# Side-chain swaps in a minibinder against an N-acetyltransferase domain-containing protein

The target was an N-acetyltransferase domain-containing protein, or possibly one domain of it.

Target sequence: MIKAKAGVVSLKVLETDRLILRWQTAEDADFVLKLMNEPSWIRFIGDRGLRTTEDARNFILNGAVAMYEKHGFGLYLIELKEGNVPIGLCGLIKRDSLEDVDIGFALLPAYWSKGYAYEAASAVLAHGKEVFGLKRIVAITNPDNASSANLLKKIGLQEKGMITLPNATEAVRFFEIEF

Starting binder: MDFSKLSAEEASDVFYKMAVEFRKLKENPKSEGDERRKDEVAGEIRDFLAFAKADAGPESPPTLMYQRIFEVALQ

Predicted starting complex, target first:
């Protein structure tokens, strides 16, 4: 269905110097499928078994969209302002396995080492504090993921040790920031 | 406030500035006037939601986003 008029309200949550962060929709399925099948995603985050656009569409609706509906926040899609190019995900996550909201991020490899993840994650931290009143934000990383651990420290989280999530066999590095 | 003159960039900024102000007034009132200002800001947020409904439709994803944020995160 074609919209009758152009509007000024949008799904934009955050804007930085180079980035827009917005709610995901089912229309992002091809991008999410591509990102979640990157070797780095599978290695550090895990294989959710998404293989088709329909798999990714359902994952978005049952994952990110459901989290926005429940909490008002979730994992946002990152776009470059120039060209409206999707490059990754960054946002706030409420997991049953953690008491606090955690921050997560992942970019397509082509956009690594350009400061984009730092720029997005810094904005998401401020947003969580200012809009949602979060007093603490945490993060977990695979022990082998040094680049994510370094980014977390750079945006101000302190490493507090290792934890093992319920039903997991491997420990993860645990970080937190208090405001 | 007259939301009809906002650009797309400005609309998001206006909402989130109101949201931040509302949350601060709700959590850390410093005077009797803060309670009245909180109610005024809530009214402005509701006016923004009415504008979003007119601009994008009452069931559009952007309208639902702002409604959800106000309902869940701020109230």

Every structure and binding outcome here was predicted by computation, and none was measured.

## Trial 1: M65→F + R68→L

In the starting binder's third helix, M65 lay against target L11 and W23, while R68 touched target E69 and hydrogen-bonded to its backbone. The predicted binding call for M65→F + R68→L was a large loss, so the starting design remained the incumbent, the best so far.

F65 kept target W23 but traded target L11 for Y68. L68 still touched target E69, but its hydrocarbon side chain could not make the hydrogen bond. Either change could have been costly.

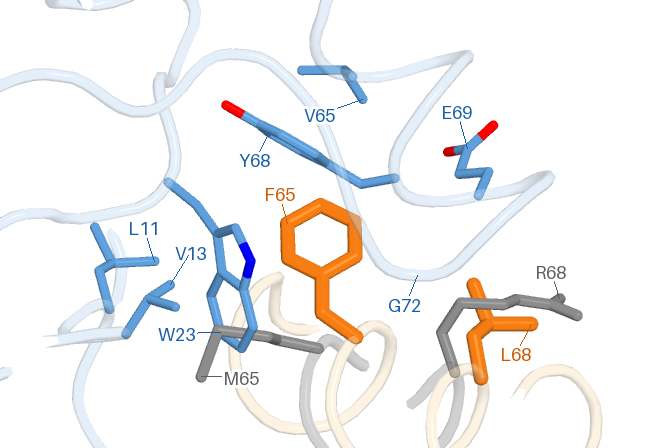
M65→F + R68→L near target L11, W23, Y68 and E69, with old side chains gray, new ones orange and target residues blue. The close-ups each come from a single predicted structure, whose polar contacts are dashed; the text follows the consensus of the predictions, so the two can differ.

## Trial 2: Y16→N

Binder Y16, in the first helix, rested on target V13 and V131. Y16→N was a large predicted gain for binding, and this design became the incumbent.

N16 kept the contact with target V131 and hydrogen-bonded to the backbone of target V13, a strand residue. A short amide probably suited that backbone better than a bulky ring. Elsewhere, binder L6 reached target V8 and binder R23 bonded to the backbone of target F132, although binder S12 lost its hydrogen bond to target K12.

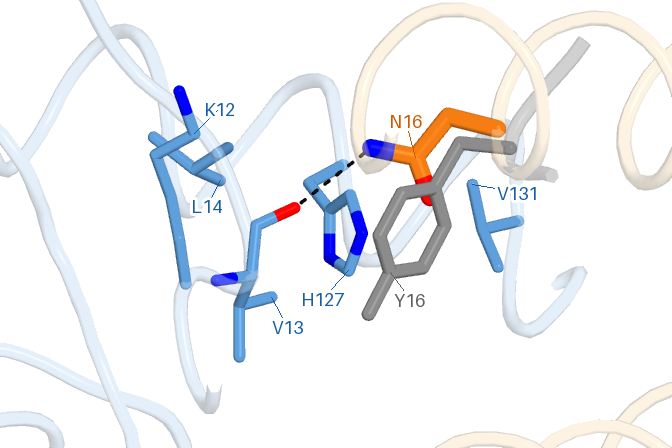
Y16→N beside target V13, H127 and V131.

## Trial 3: E27→R

Binder E27, in the first helix, formed a salt bridge with target K135. With E27→R, the complex was predicted to form less readily, and the incumbent stayed.

R27 placed a positive charge near the target lysine, so repulsion was the likely cause.

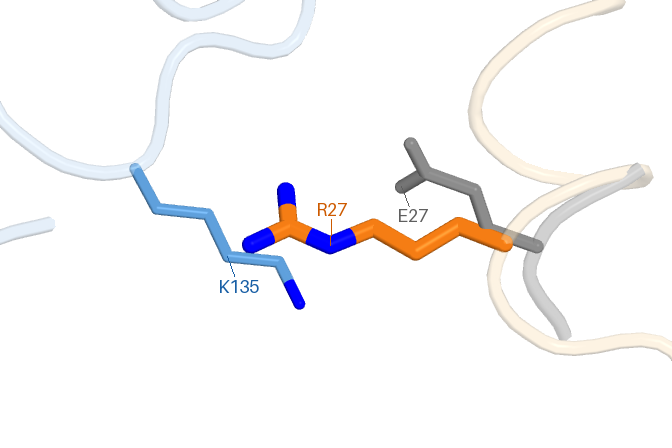
E27→R beside target K135.

## Trial 4: F51→L + M65→L

Binder F51, in the second helix, covered target V8 and V9, and binder M65 met target L11 and W23. With F51→L + M65→L introduced, the computed verdict for binding was severe impairment, and the pair was dropped.

The binder could not be placed reliably, leaving no new contacts to interpret. Leucine preserved hydrophobic character at both positions, so shape or reach may have mattered.

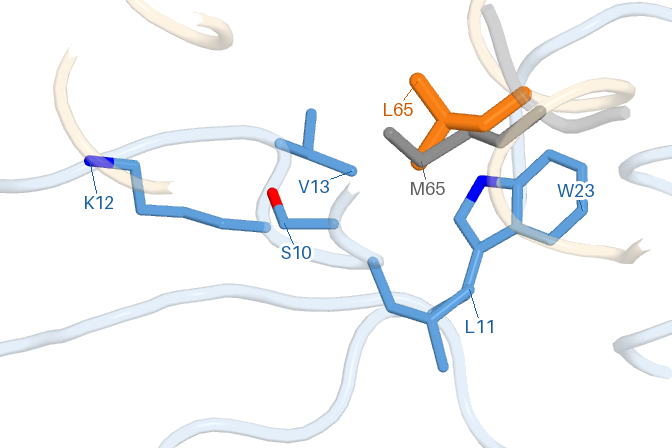
M65→L with target L11, V13 and W23.

## Trial 5: R23→K + A56→L

Binder R23, in the first helix, hydrogen-bonded to the backbones of target V131 and F132, while A56, in the second, grazed target V9. The predicted call for R23→K + A56→L was a large loss of binding, and the incumbent held.

K23 touched both target residues but bonded to neither, perhaps because lysine lacks arginine's broad array of donors. L56 met target I2 and K3, and the binder shifted, losing several contacts with target V8. Blame could not be assigned to one swap.

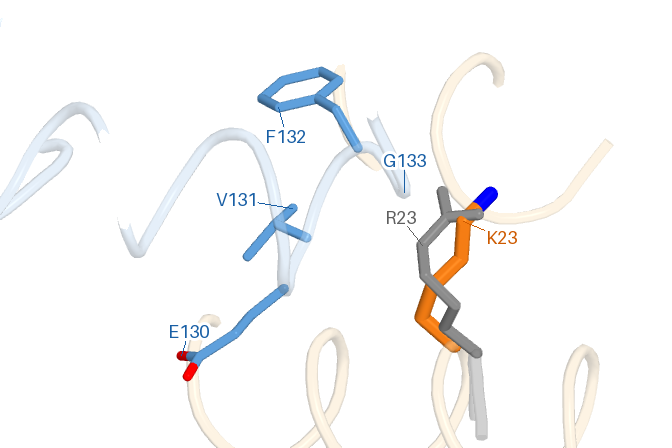
R23→K near target V131, F132 and G133.

## Trial 6: R23→A + Y66→H

Binder R23 lay along target V131, F132 and G133, at the end of a target helix, and Y66, in the binder's third helix, leaned on target V9. R23→A + Y66→H was a large loss for predicted binding and was discarded.

A23 touched only target V131, without hydrogen bonds, and H66 merely brushed target V9 and S10. Shorter side chains probably loosened two separate patches at once.

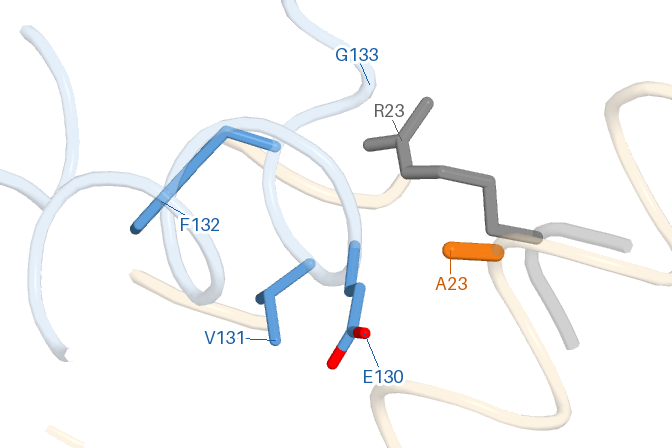
R23→A with target E130 through G133.

## Trial 7: S12→V + D55→T

Binder S12, in the first helix, touched target K12, while D55, in the second, hydrogen-bonded to the backbones of target V8 and V9. After S12→V + D55→T, the complex was expected to form far less readily, and neither swap was kept.

V12 still met target K12, but T55 made no lasting contact. Aspartate's carboxylate can accept hydrogen bonds from neighboring backbone NH groups, and losing that hold on the target loop was a plausible cause.

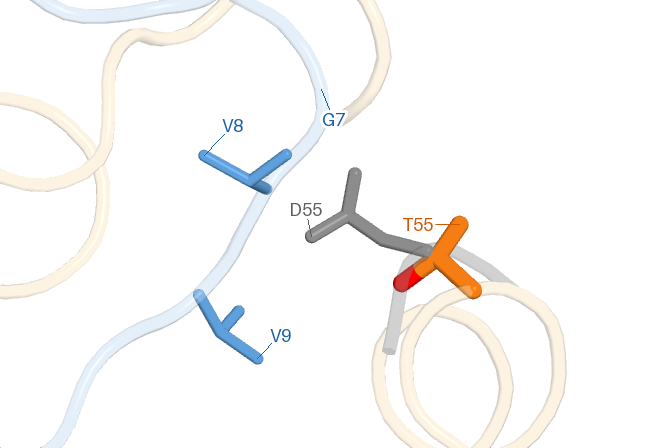
D55→T beside target G7, V8 and V9.

## Trial 8: A8→E + I69→K

Binder A8, in the first helix, sat against target V8, and I69, in the third, against target F132. The modelled verdict on A8→E + I69→K was severely impaired binding, leaving the incumbent in place.

E8 hydrogen-bonded to target S10, while K69 only skimmed target V13, G72 and H127. Charged groups had replaced two hydrophobic contacts, and the new bond apparently did not compensate.

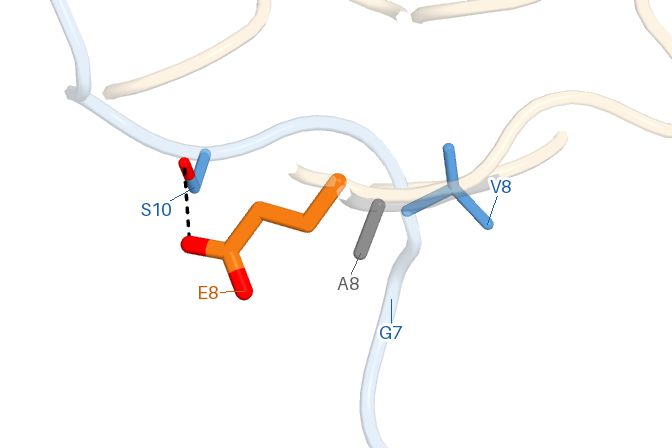
A8→E near target G7, V8 and S10.

## Trial 9: N16→Q + D55→Q

Both binder residues bonded to target backbone, N16 at V13 and D55 at V8 and V9. The computed binding call for N16→Q + D55→Q was a large loss, and the pair was set aside.

Q16 scarcely reached target V13, and Q55 touched target V8 without either hydrogen bond. Glutamine carries the same amide as asparagine, but its extra carbon probably spoiled the geometry at position 16. At position 55, it changed both length and charge.

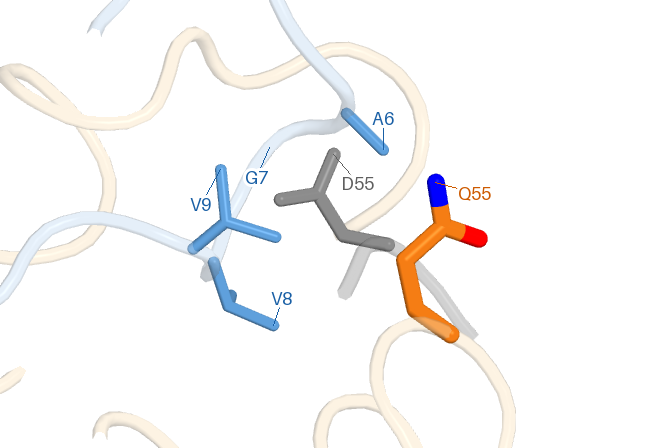
D55→Q with target A6 through V9.

## Trial 10: E9→K + F48→W

Binder E9, in the first helix, had a backbone hydrogen bond with target K12, and F48, in the second, lightly touched target V9. E9→K + F48→W was a predicted loss for binding, so the incumbent stood.

K9 met target E15 and W48 settled on target V9, both seemingly reasonable pairings. However, binder L6 and D55 lost their packing against target V8, which may have outweighed the additions.

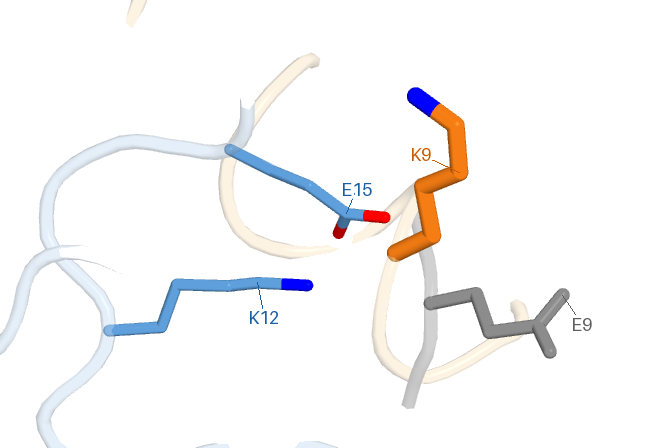
E9→K near target K12 and E15.

## Trial 11: E27→Q

Binder E27 was still paired with target K135. With E27→Q, the complex was predicted to form about as readily, and the incumbent was retained.

Q27 only grazed target G133 and K135, and binder R23 lost its backbone hydrogen bonds. Read alongside trial 3, this suggested that the salt bridge was dispensable while a positive charge was unwelcome. It also cautioned against treating R23's hydrogen bonds as essential.

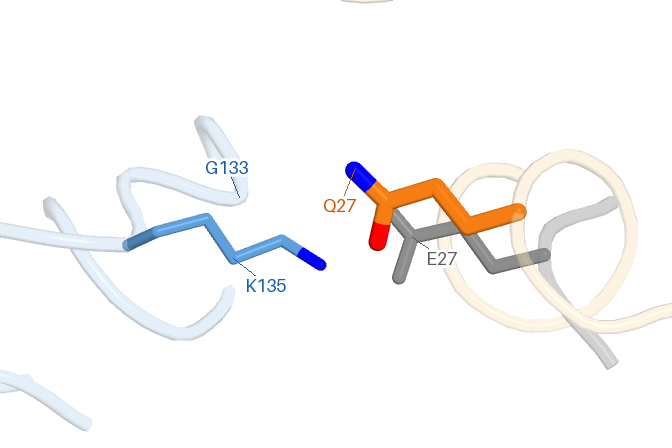
E27→Q beside target G133 and K135.

## Trial 12: L6→M + S12→E

Binder L6, in the loop before the first helix, touched target V8, and binder S12 touched target K12. With L6→M + S12→E introduced, the predicted verdict for binding was severe impairment, and both swaps were dropped.

No dependable arrangement of the complex emerged, so contacts could not explain the result.

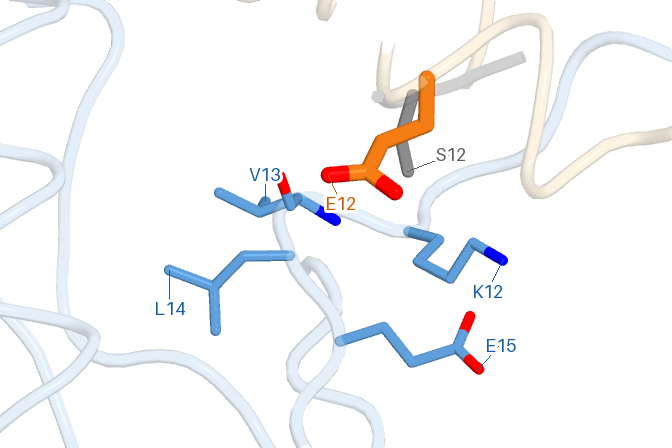
S12→E with target K12 through E15.

## Trial 13: F51→W + V72→K

Binder F51 lay over target V8 and V9, and V72, in the third helix, met target H71. The modelled binding call for F51→W + V72→K was a large loss, and the incumbent remained.

K72 gained a hydrogen bond to the backbone of target K70, but W51 had no stable contact, and binder L6, A8 and A11 all left target V8. The larger ring may not have fitted against this loop.

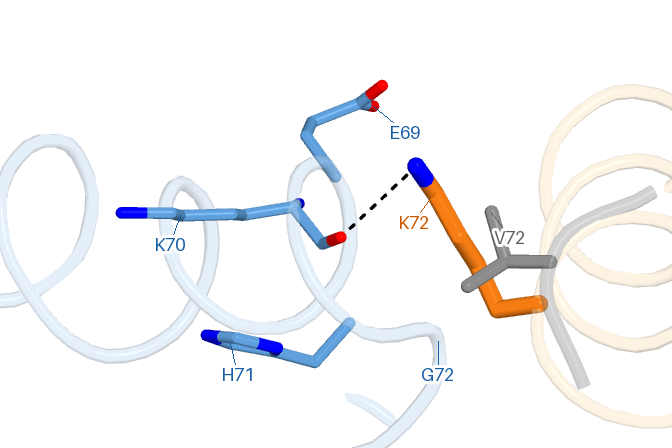
V72→K near target K70, H71 and G72.

## Trial 14: D55→L + A56→Q

Binder D55 held the backbones of target V8 and V9, while its neighbor A56 just reached target V9. D55→L + A56→Q was a large loss for computed binding and was not carried forward.

L55 touched target G7 and V8 without hydrogen bonds. Q56 bonded to the backbone of target V9, but binder L6, A11 and F51 lost target V8. The replacement bond apparently could not reproduce the arrangement around aspartate.

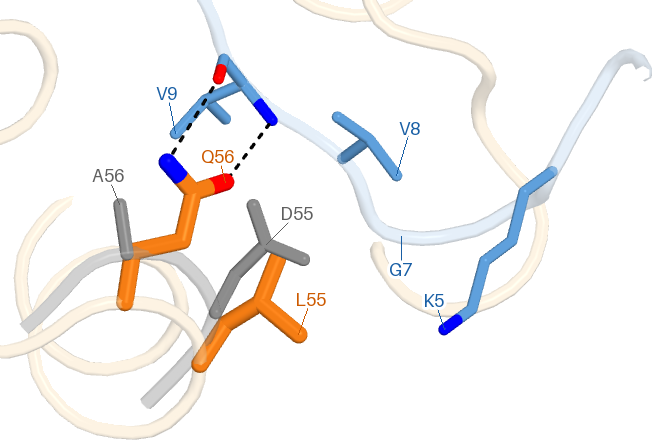
D55→L + A56→Q with target K5, G7, V8 and V9.

## Trial 15: K17→R + A19→M

In the binder's first helix, K17 had no consistent target contact and A19 only brushed target V131. After K17→R + A19→M, the complex was predicted to form more readily, and both swaps joined N16 in the new incumbent.

M19 packed against target V131, while R17 still had no steady partner, and binder A73 lost target F132. Methionine's longer hydrophobic side chain offered a plausible explanation, but neither swap was tested alone.

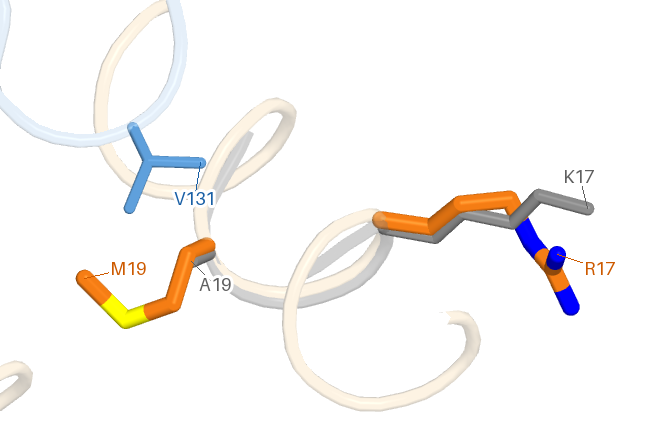
K17→R + A19→M with target V131.

## Trial 16: A52→M

Binder A52, in the second helix, sat against target V9. With A52→M introduced, the expected verdict for binding was severe impairment, and the incumbent was unchanged.

M52 found no steady contact, binder L6 and A8 lost target V8, and binder N16 lost target V131. Alanine probably occupied a space too tight for methionine, with crowding felt across the interface.

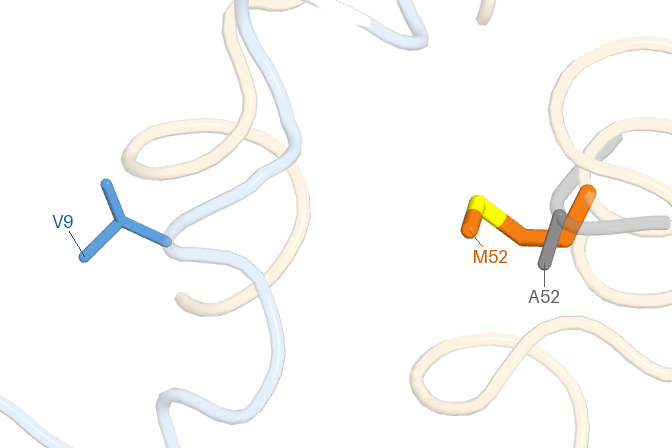
A52→M beside target V9.

## Trial 17: E9→D + M19→R

Binder E9 lay near the like-charged target E15, and binder M19 rested on target V131. The predicted binding call for E9→D + M19→R was a loss, so neither swap was adopted.

D9 touched target K12 and L14 but remained near target E15. R19 left the valine for target H71 and G72 and bonded to the backbone of target K70. The binder shifted, and its N16 lost the bond to target V13. A charge in place of a hydrophobic contact may have encouraged that move.

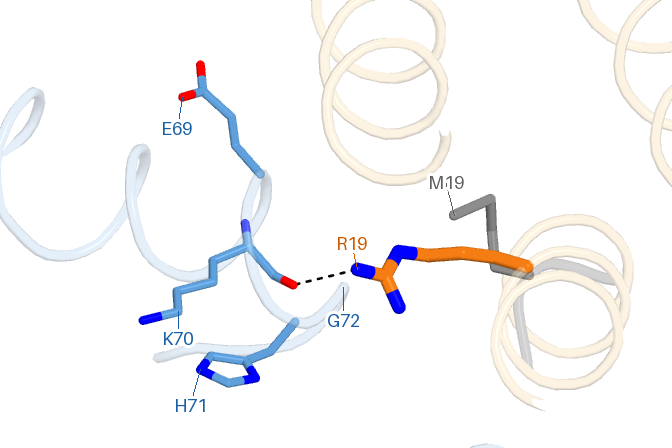
M19→R near target K70, H71 and G72, with the old binder laid onto the new pose.

## Trial 18: A8→E + R23→G

Binder A8 touched target V8, and binder R23 engaged target V131, F132 and G133. A8→E + R23→G was a loss for predicted binding, and the incumbent stayed.

E8 kept target V8, but G23 made no stable contact, and binder N16 lost both its packing on target V131 and a hydrogen bond to target H127. Removing arginine's side chain probably loosened this patch, and glycine also tends to destabilize helices.

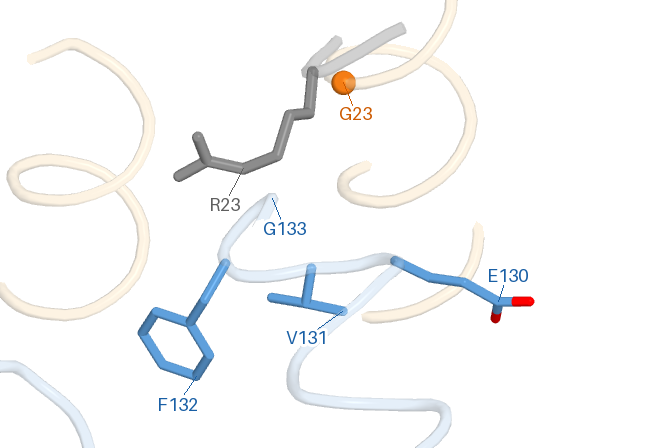
R23→G beside target E130 through G133.

## The final design and what the target wants

The best design carried Y16→N + K17→R + A19→M. It was predicted to bind far better than the start, with a confidently modelled interface.

Final binder: MDFSKLSAEEASDVFNRMMVEFRKLKENPKSEGDERRKDEVAGEIRDFLAFAKADAGPESPPTLMYQRIFEVALQ

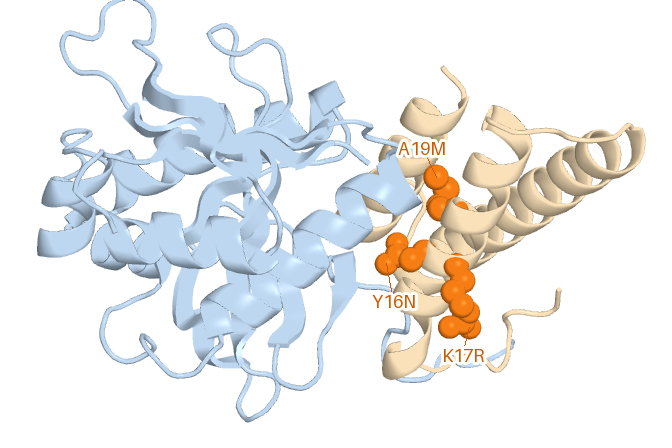
The final complex, with the target pale blue, the binder pale orange and the side chains from Y16→N + K17→R + A19→M as orange spheres.

The predictions favored a close fit around the target loop from G7 to L11. Binder D55 bonded to its backbone, surrounded by packing from binder L6, A8, A11, F51, A52, P61, P62, M65 and Y66. Position 52 appeared to need a small side chain. Every replacement of binder D55, F51 or M65 fared far worse, though always alongside another swap.

Around target V13, V131 and F132, the predictions favored a short amide at binder position 16, the clearest single improvement. They also supported, less directly, hydrophobic side chains at binder positions 19 and 69 and arginine at 23. Binder position 27 accepted glutamate or neutral glutamine.

The predictions argued against a positive charge facing target K135, extra bulk at binder position 52, and trading existing hydrophobic packing for a new hydrogen bond.